Sequence variants of a nanobody against a Macrococcus Rho termination protein

The target was the Rho termination protein from Macrococcus.

Target sequence: MAKTKLTGTVLTYWEDLQDNDRAYNMRDTFPHAEVGYEVTDERMHELASKHNKRGQKLININESAEETEEVTDPYADLTVTELKELAKERELEGYSKLNREDLIALLEK

Starting nanobody, numbered sequentially rather than by an antibody scheme: QVQLVESGGGLVQPGGSLRLSCAASGFKFRLYNMTWVRQAPGKGPEWIAVIYLNGNIRRTDSTKGRFTISRDNAKNTLYLQMTSLKPEDTALYYCAKNYRTYNYHDIDYRGPGTQVTVSS

A model of the two together, with the target as the first chain:
Amino acid sequence: MAKTKLTGTVLTYWEDLQDNDRAYNMRDTFPHAEVGYEVTDERMHELASKHNKRGQKLININESAEETEEVTDPYADLTVTELKELAKERELEGYSKLNREDLIALLEK
Amino acid sequence: QVQLVESGGGLVQPGGSLRLSCAASGFKFRLYNMTWVRQAPGKGPEWIAVIYLNGNIRRTDSTKGRFTISRDNAKNTLYLQMTSLKPEDTALYYCAKNYRTYNYHDIDYRGPGTQVTVSS
């Protein structure tokens, strides 16, 4: 069985050549409910990475994988200073006055 | 510059075990999720597992229970412990750095890979 149970959220306009050039707009769900081929986990990961024909991330995969015994926010152990270090490494701007919540939102944008 | 260098691959018989390592440099390793991906001959990349910066993990169902991802932040090293290896696990295994945290498949960089070959 190769059909994915994953879904993703489209990040930018693109057309799926494997589905007769079906167009996807930002915030659409991939795969489309009427997708014309069997979408695999492999395809989902290709589209969610920079290692595809477009060289850019096309979808964010929605949460559906197996999790550990404890479900915690991965950022919970980082200080505001460490979150700002991460923003700086990513060359983001406008983070210096953000509170923790807004800083995390910026990092995940 | 980000560098990821995998090691520990090799030729192993079915049922055997291997431990892959990935030495990371050029970024603050402890602040990022890290991912293992593999690519078998004639196939596209296959995501295996991610370990979050806080140590939580997610794994694909196909290797669940046989492969275990772990990390050592003090050594800037990512690991993949592989057991009960099968011929279909033959692939080039890549260490990868994630970009976002909540999106656990958001891969930014990957290394050159280490070859694992399972054959009798």

All structures and binding outcomes were computed predictions, and none was tested by experiment.

Round 1. Should I57K and R100F be made together, the prediction was that recognition of the target would deteriorate sharply. In the starting nanobody, CDR2 Ile57 formed a main-chain hydrogen bond with the backbone of target Thr68, while CDR3 Arg100 lay against target Glu108 and hydrogen-bonded to the backbone of Lys109. The variant could not be placed reliably, and neither mutation could be blamed separately. The starting sequence remained the working design.

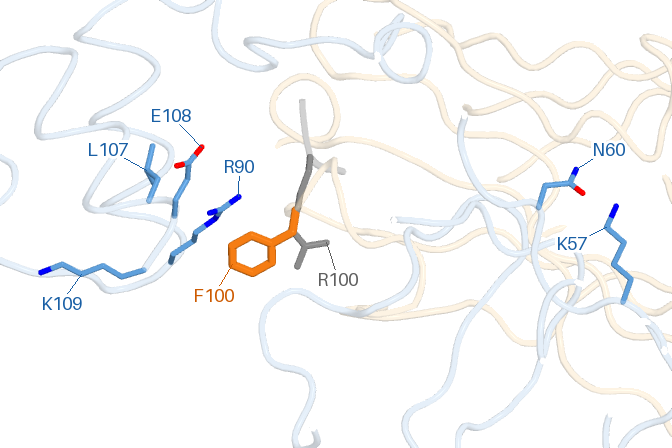
R100F near target Arg90, Glu108 and Lys109, with the old side chain gray, the new one orange and target residues blue. Here and below, any dashes link polar atoms that lie close in one sampled model; the text goes by what most predictions agree on, which may be fewer bonds.

Round 2. With T101A in place, the modelled binder appeared to underperform the working design. Thr101 in CDR3 had rested against target Pro74 and Tyr75, hydrogen-bonding to Tyr75 and, through its backbone, to Glu108. The variant had no dependable binding geometry and was set aside. Alanine lacks threonine's hydroxyl and branch, so it probably sacrificed both a polar contact and a close fit.

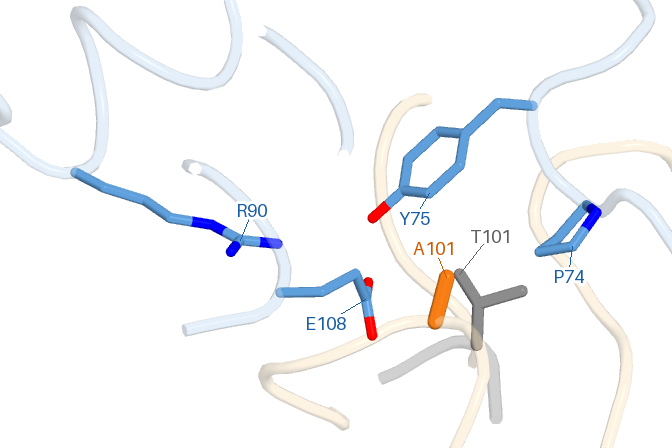
T101A with target Pro74, Tyr75, Arg90 and Glu108.

Round 3. Against the target, the T101N and Y104P variant was predicted to perform far worse than the working design. It altered both the threonine that engaged target Tyr75 and the CDR3 tyrosine that touched target Glu63, and no trustworthy complex emerged. Asparagine may have fitted the threonine's site poorly despite being polar, although its effect was not separated from that of the proline.

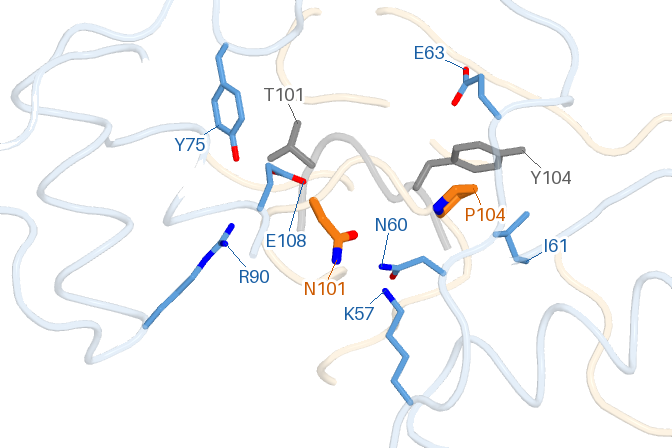
T101N and Y104P laid onto the earlier pose, near target Glu63, Tyr75 and Glu108.

Round 4. Predicted engagement of the target by the D106E variant waned relative to the working design. Asp106 in CDR3 had made no lasting contact with the target, and the variant's placement was uncertain. The mutation kept the negative charge and added only a methylene group, and the contacts did not explain its cost.

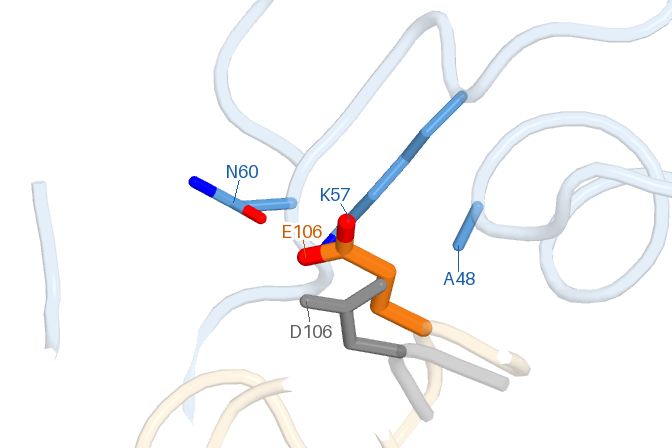
D106E laid onto the earlier pose, with target Ala48, Lys57 and Asn60.

Round 5. When R100Y was made alone, recognition of the target was predicted to deteriorate severely. The arginine's contacts with target Glu108 and Lys109 gave way to an ill-defined complex. A flexible, positively charged side chain plausibly suited the neighbourhood of an acidic residue and an accessible backbone better than a rigid, neutral ring did. Arg100 was retained.

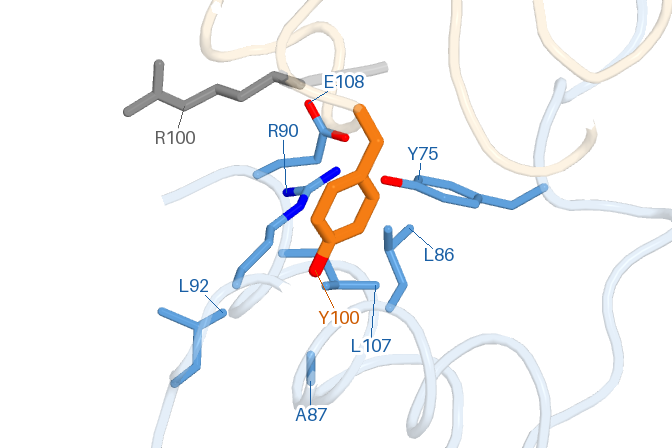
R100Y laid onto the earlier pose, near target Arg90, Leu107 and Glu108.

Round 6. With H105Y in place, the binder appeared to match the working design in predicted binding. The nanobody shifted on the target, but neither histidine nor tyrosine at this CDR3 position held a steady contact, which was consistent with a tolerant site. The mutation was not adopted in this round.

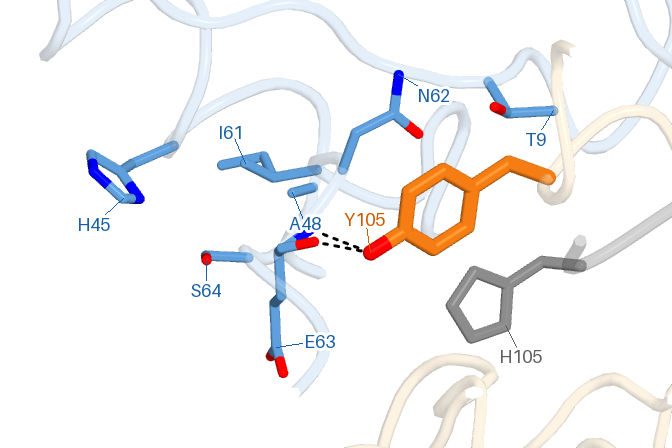
H105Y near target His45, Ile61, Asn62 and Glu63.

Round 7. The T101N and Y102R variant was computed to perform far worse against the target than the working design. Tyr102 in CDR3 had nestled against target Asp73, Pro74, Tyr75, Ile104 and Glu108, with a hydrogen bond to Asp73 and a main-chain bond to Glu108. No reliable arrangement was found for the variant. Arginine might have complemented the nearby acids but probably could not reproduce the ring's packing, and the loss of binder Thr101 may have contributed.

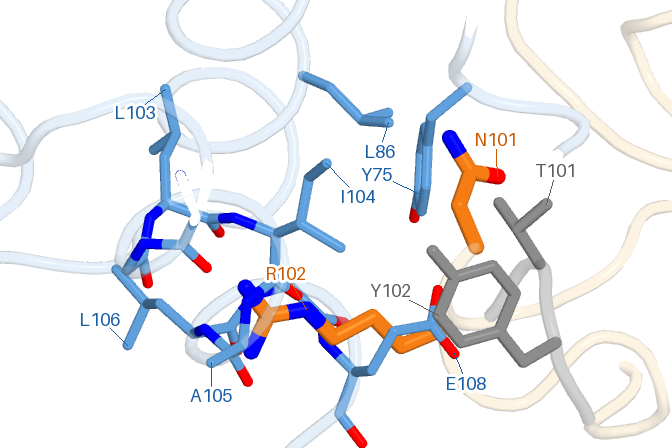
Y102R and T101N laid onto the earlier pose, near target Tyr75, Ile104 and Glu108.

Round 8. Modelled engagement by the N54Y and T101Y variant fell far below that of the working design. Asn54 in CDR2 had hydrogen-bonded to target Thr72 and, like binder Thr101, leaned on target Pro74. Bulky rings in place of these small polar residues may have crowded that surface, but the variant's position was too uncertain to confirm this.

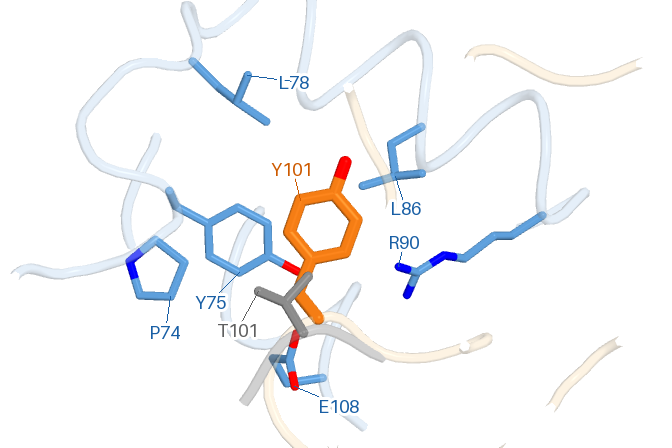
T101Y laid onto the earlier pose, near target Pro74, Tyr75, Leu78 and Leu86.

Round 9. Were R100M and Y102N to be combined, recognition was expected to deteriorate greatly. Both original residues had contacted target Glu108, and the variant found no convincing placement. Methionine preserved much of arginine's length without its charge, while asparagine offered hydrogen bonding without tyrosine's broad aromatic face. Either loss could have accounted for the result.

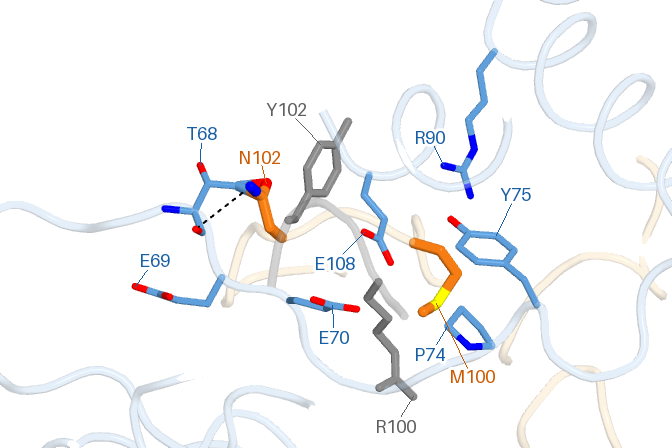
Y102N and R100M near target Pro74, Tyr75, Arg90 and Glu108.

Round 10. With Y99I and D108I in place, the modelled binder appeared to underperform the working design by a wide margin. Tyr99 in CDR3 had lain along target Arg90 and hydrogen-bonded to it through the main chain, whereas the binder's Asp108 had no regular partner on the target. New contacts could not be assigned. A flat ring may have supported the arginine better than branched isoleucine, though an indirect effect of D108I remained possible.

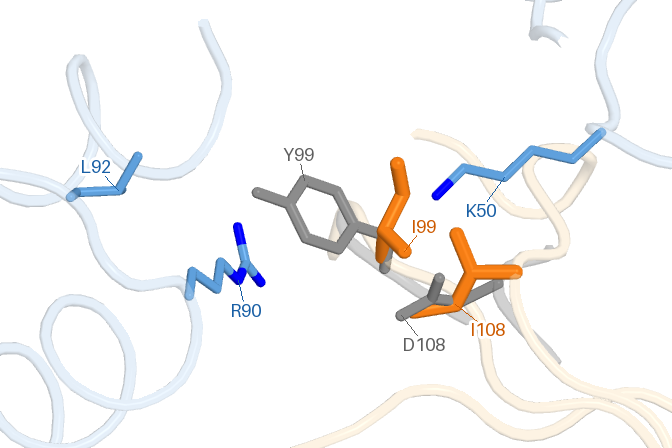
Y99I and D108I laid onto the earlier pose, with target Lys50, Arg90 and Leu92.

Round 11. Against the target, the Y99R and Y104P variant was predicted to perform much worse than the working design. The replaced tyrosines had met target Arg90 and Glu63, respectively, and the resulting complex was poorly defined. Repulsion between the new Arg99 and target Arg90 was a reasonable explanation, but this pairing did not isolate it.

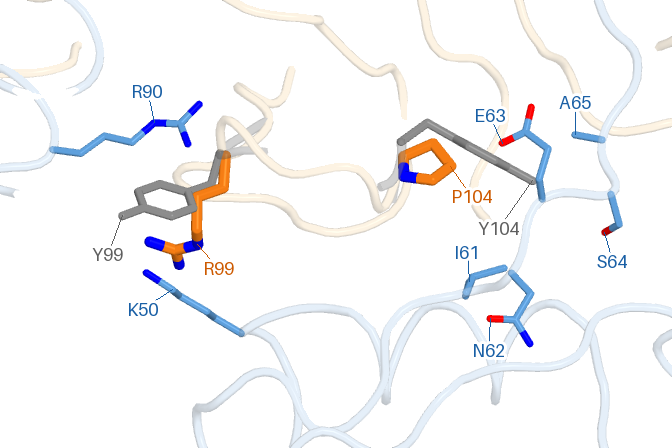
Y104P and Y99R laid onto the earlier pose, near target Glu63 and Arg90.

Round 12. Computed engagement of the target by the R100E and T101R variant waned steeply. One mutation reversed a charge beside target Glu108, and the other put a long cation where threonine had fitted against target Pro74 and Tyr75. Repulsion and crowding were both plausible, although there was no dependable structure in which to distinguish them.

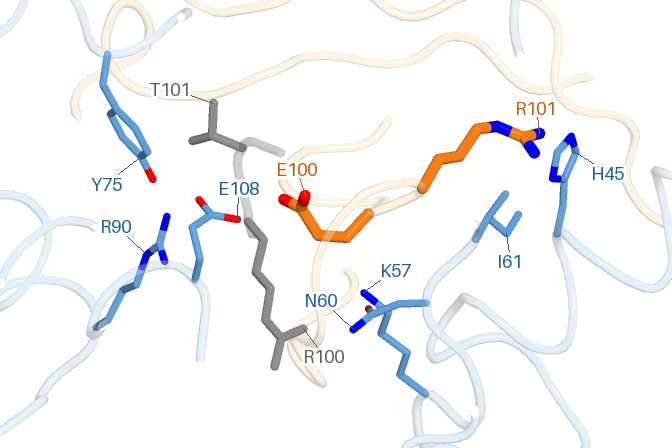
T101R and R100E laid onto the earlier pose, near target Tyr75, Arg90 and Glu108.

Round 13. Should R59W and Y102K be made, the calculations indicated, recognition would deteriorate drastically. Arg59 in CDR2 had only grazed target Glu66, whereas binder Tyr102 had bridged the target's Asp73 to Tyr75 segment and the helix bearing Ile104 and Glu108. The variant could not be positioned with confidence. Loss of the tyrosine seemed the likelier cause, though the tryptophan was not tested alone.

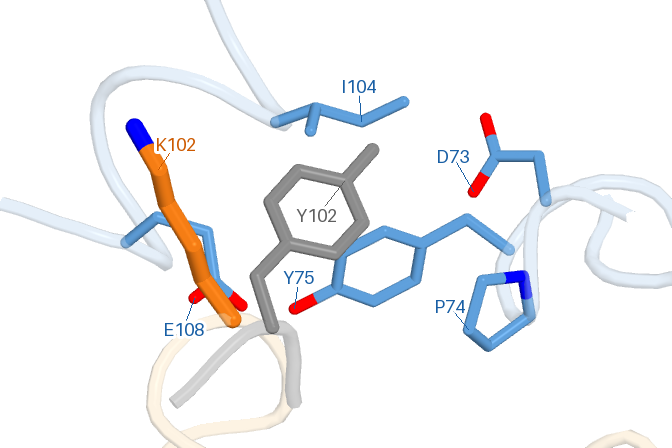
Y102K laid onto the earlier pose, with target Asp73, Pro74, Tyr75, Ile104 and Glu108.

Round 14. With L31N and D106E in place, predicted binding fell far short of the working design. Leu31 in CDR1 had made a hydrophobic contact with target Leu78, and the variant yielded no credible binding mode. Because D106E alone had cost less in round 4, a polar asparagine facing that leucine probably added to the penalty. The working design was still the starting sequence.

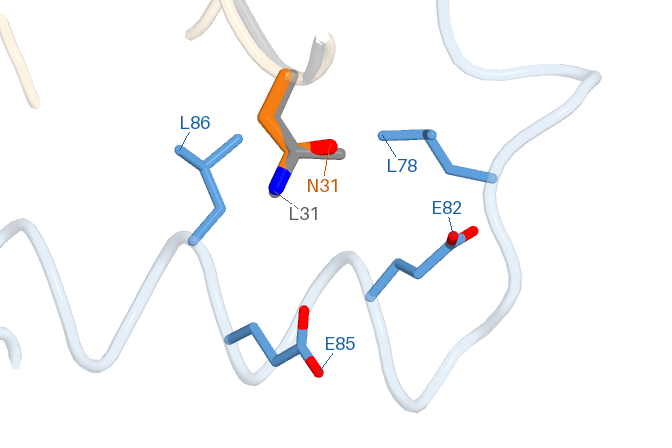
L31N laid onto the earlier pose, with target Leu78, Glu82, Glu85 and Leu86.

Round 15. The L31Y and N56Q variant was predicted to perform better against the target than the working design. In a shifted pose, binder Tyr31 kept the contact with target Leu78, extended to Glu82 and Leu86, and hydrogen-bonded to Glu85. A ring tipped with a hydroxyl seemed well suited to this mixed hydrophobic and acidic surface. In CDR2, Asn56 had merely brushed target Thr68 and Thr72, whereas the longer Gln56 lay against Val71 and Thr72 and hydrogen-bonded to both the side chain and backbone of Thr72. Either mutation could have supplied the gain, and both were carried forward.

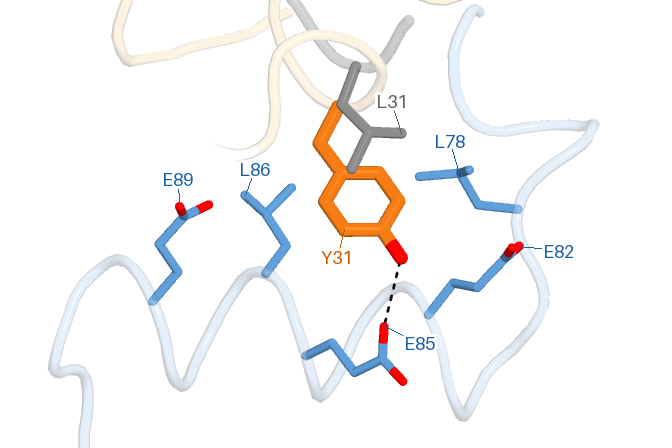
L31Y with target Leu78, Glu82, Glu85, Leu86 and Glu89.

Round 16. Modelled engagement by the Y104P and H105Y variant intensified relative to the new working design. Binder Tyr104 had by then rested on target Glu66, which His105 scarcely reached, and neither replacement held a steady contact. The pose moved, however, and binder Asn54 regained a hydrogen bond to target Thr72. Proline may have helped indirectly by constraining CDR3, but the contacts did not establish this or apportion the credit. Both mutations were kept, and the result suggested that the partners of Y104P had driven the losses in rounds 3 and 11.

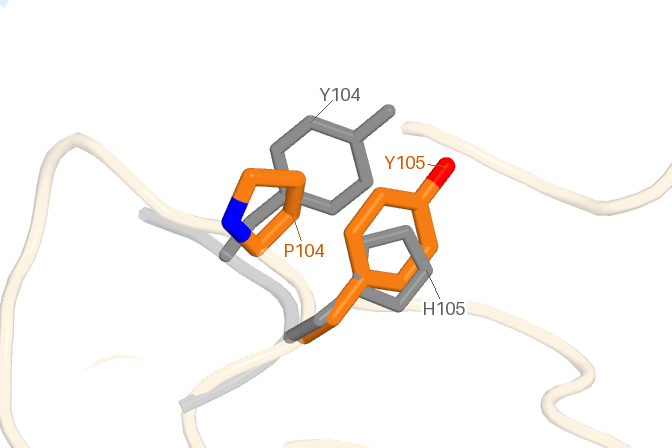
H105Y and Y104P, with the old binder laid onto the new pose and no target residue close enough to draw.

Round 17. When Y102H was introduced, recognition was predicted to deteriorate sharply. Histidine retained the packing against target Pro74, Tyr75 and Glu108 and the main-chain bond to Glu108, but lost all contact with Asp73 and Ile104. The pose shifted, and binder Asn54 and Gln56 each lost a hydrogen bond to target Thr72. A smaller aromatic ring was apparently insufficient, implying that tyrosine's reach and hydroxyl mattered. Tyr102 was retained.

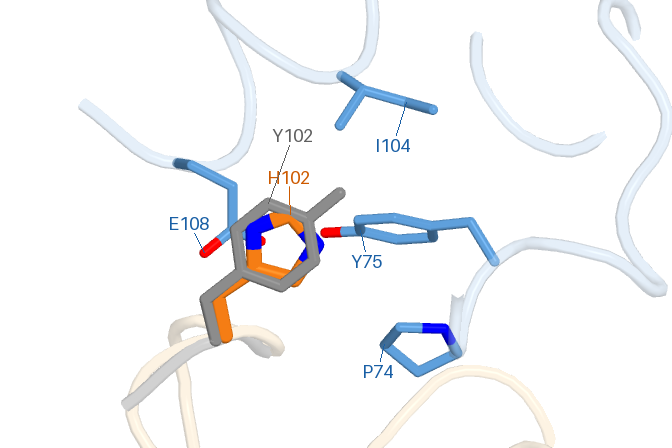
Y102H with target Pro74, Tyr75, Ile104 and Glu108, the old binder laid onto the new pose.

Round 18. With K28T in place, the nanobody was predicted to outbind the working design. Lys28 in CDR1 had lain against target Glu89 and hydrogen-bonded to it through the main chain. Threonine preserved that bond and added one from its side chain, while binder Tyr31 gained packing against target Glu85. A short, well-placed hydroxyl apparently served better here than a flexible positive charge, despite the acidic surroundings. K28T joined the working design.

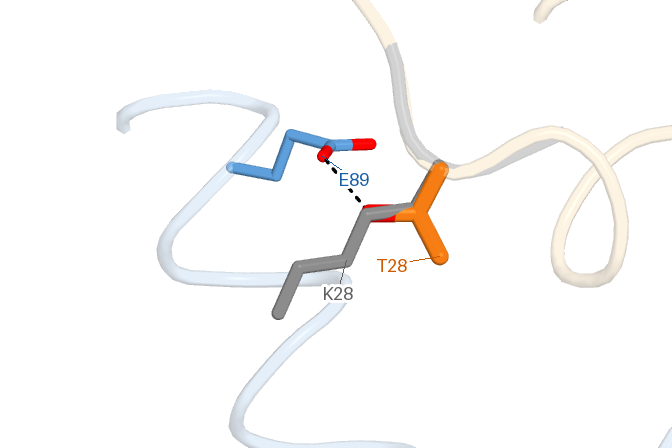
K28T beside target Glu89, the old binder laid onto the new pose.

Round 19. Against the target, the Y52F and R100Q variant was computed to perform worse than the working design. Phe52 in CDR2 still met target Pro74, as the tyrosine had. In a shifted pose, binder Gln100 kept the hydrogen bond to the backbone of target Lys109 but no longer lay against Glu108. This pointed to the loss of arginine, although a cost from Y52F could not be excluded. Neither mutation was kept.

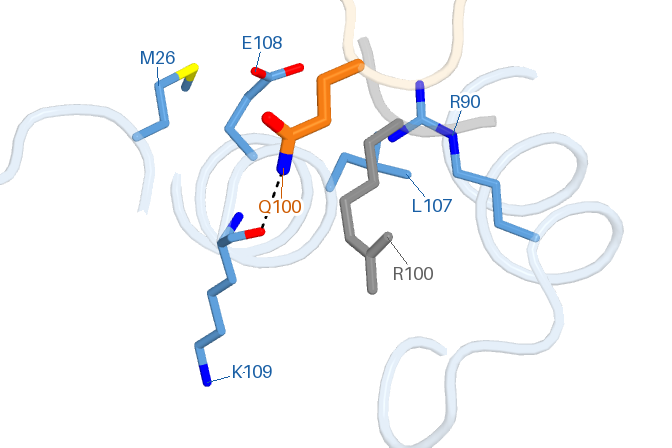
R100Q near target Arg90, Leu107, Glu108 and Lys109.

The highest-ranked variant carried K28T, L31Y, N56Q, Y104P and H105Y. Its interface was modelled with confidence, and its predicted binding was far better than that of the starting nanobody.

Final sequence: QVQLVESGGGLVQPGGSLRLSCAASGFTFRYYNMTWVRQAPGKGPEWIAVIYLNGQIRRTDSTKGRFTISRDNAKNTLYLQMTSLKPEDTALYYCAKNYRTYNPYDIDYRGPGTQVTVSS

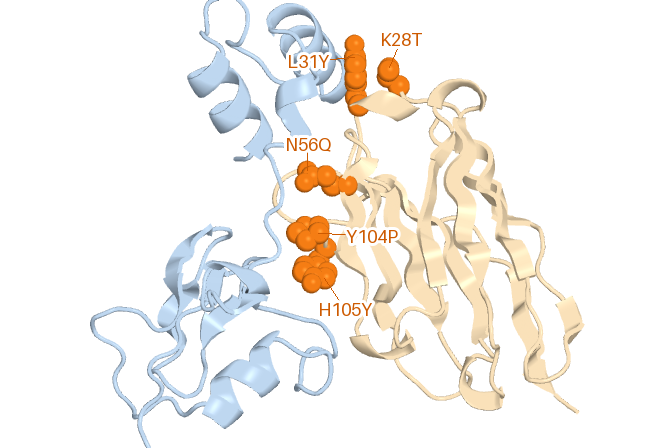
The final complex, with the target pale blue, the binder pale orange and side chains that differ from the start as orange spheres.

Taken together, the predictions favored an interface carried by CDR3 positions 99 to 102. The preferred residues were a tyrosine at 99 against target Arg90, an arginine at 100 beside Glu108 and Lys109, a compact threonine at 101 against Pro74 and Tyr75, and a tyrosine at 102 spanning Asp73 and Ile104. Binder positions 104 and 105 needed no direct contact and did well as a proline and tyrosine pair.

In CDR1, the favored design presented hydroxyl-bearing Thr28, Tyr31 and Tyr32 to target Glu85 and Glu89, with the rings covering Leu78 and Leu86 and binder Arg30 forming a salt bridge to target Glu82. In CDR2, Tyr52, Leu53 and Asn54 gathered around target Pro74, and a longer amide at 56 reached target Val71 and Thr72. Binder Arg30, Tyr32 and Leu53 were never varied, so their roles rested on modelled contacts alone.

The predictions most directly disfavored shrinking binder residue 101 or 102, exchanging Arg100 for tyrosine, and lengthening Asp106. Paired mutations also argued against replacing Tyr99, enlarging Thr101 or placing a small polar residue at 31. Although the site was acidic, no variant that introduced lysine or arginine improved predicted binding, and the models instead favored side chains that combined close packing with well-placed hydrogen bonds.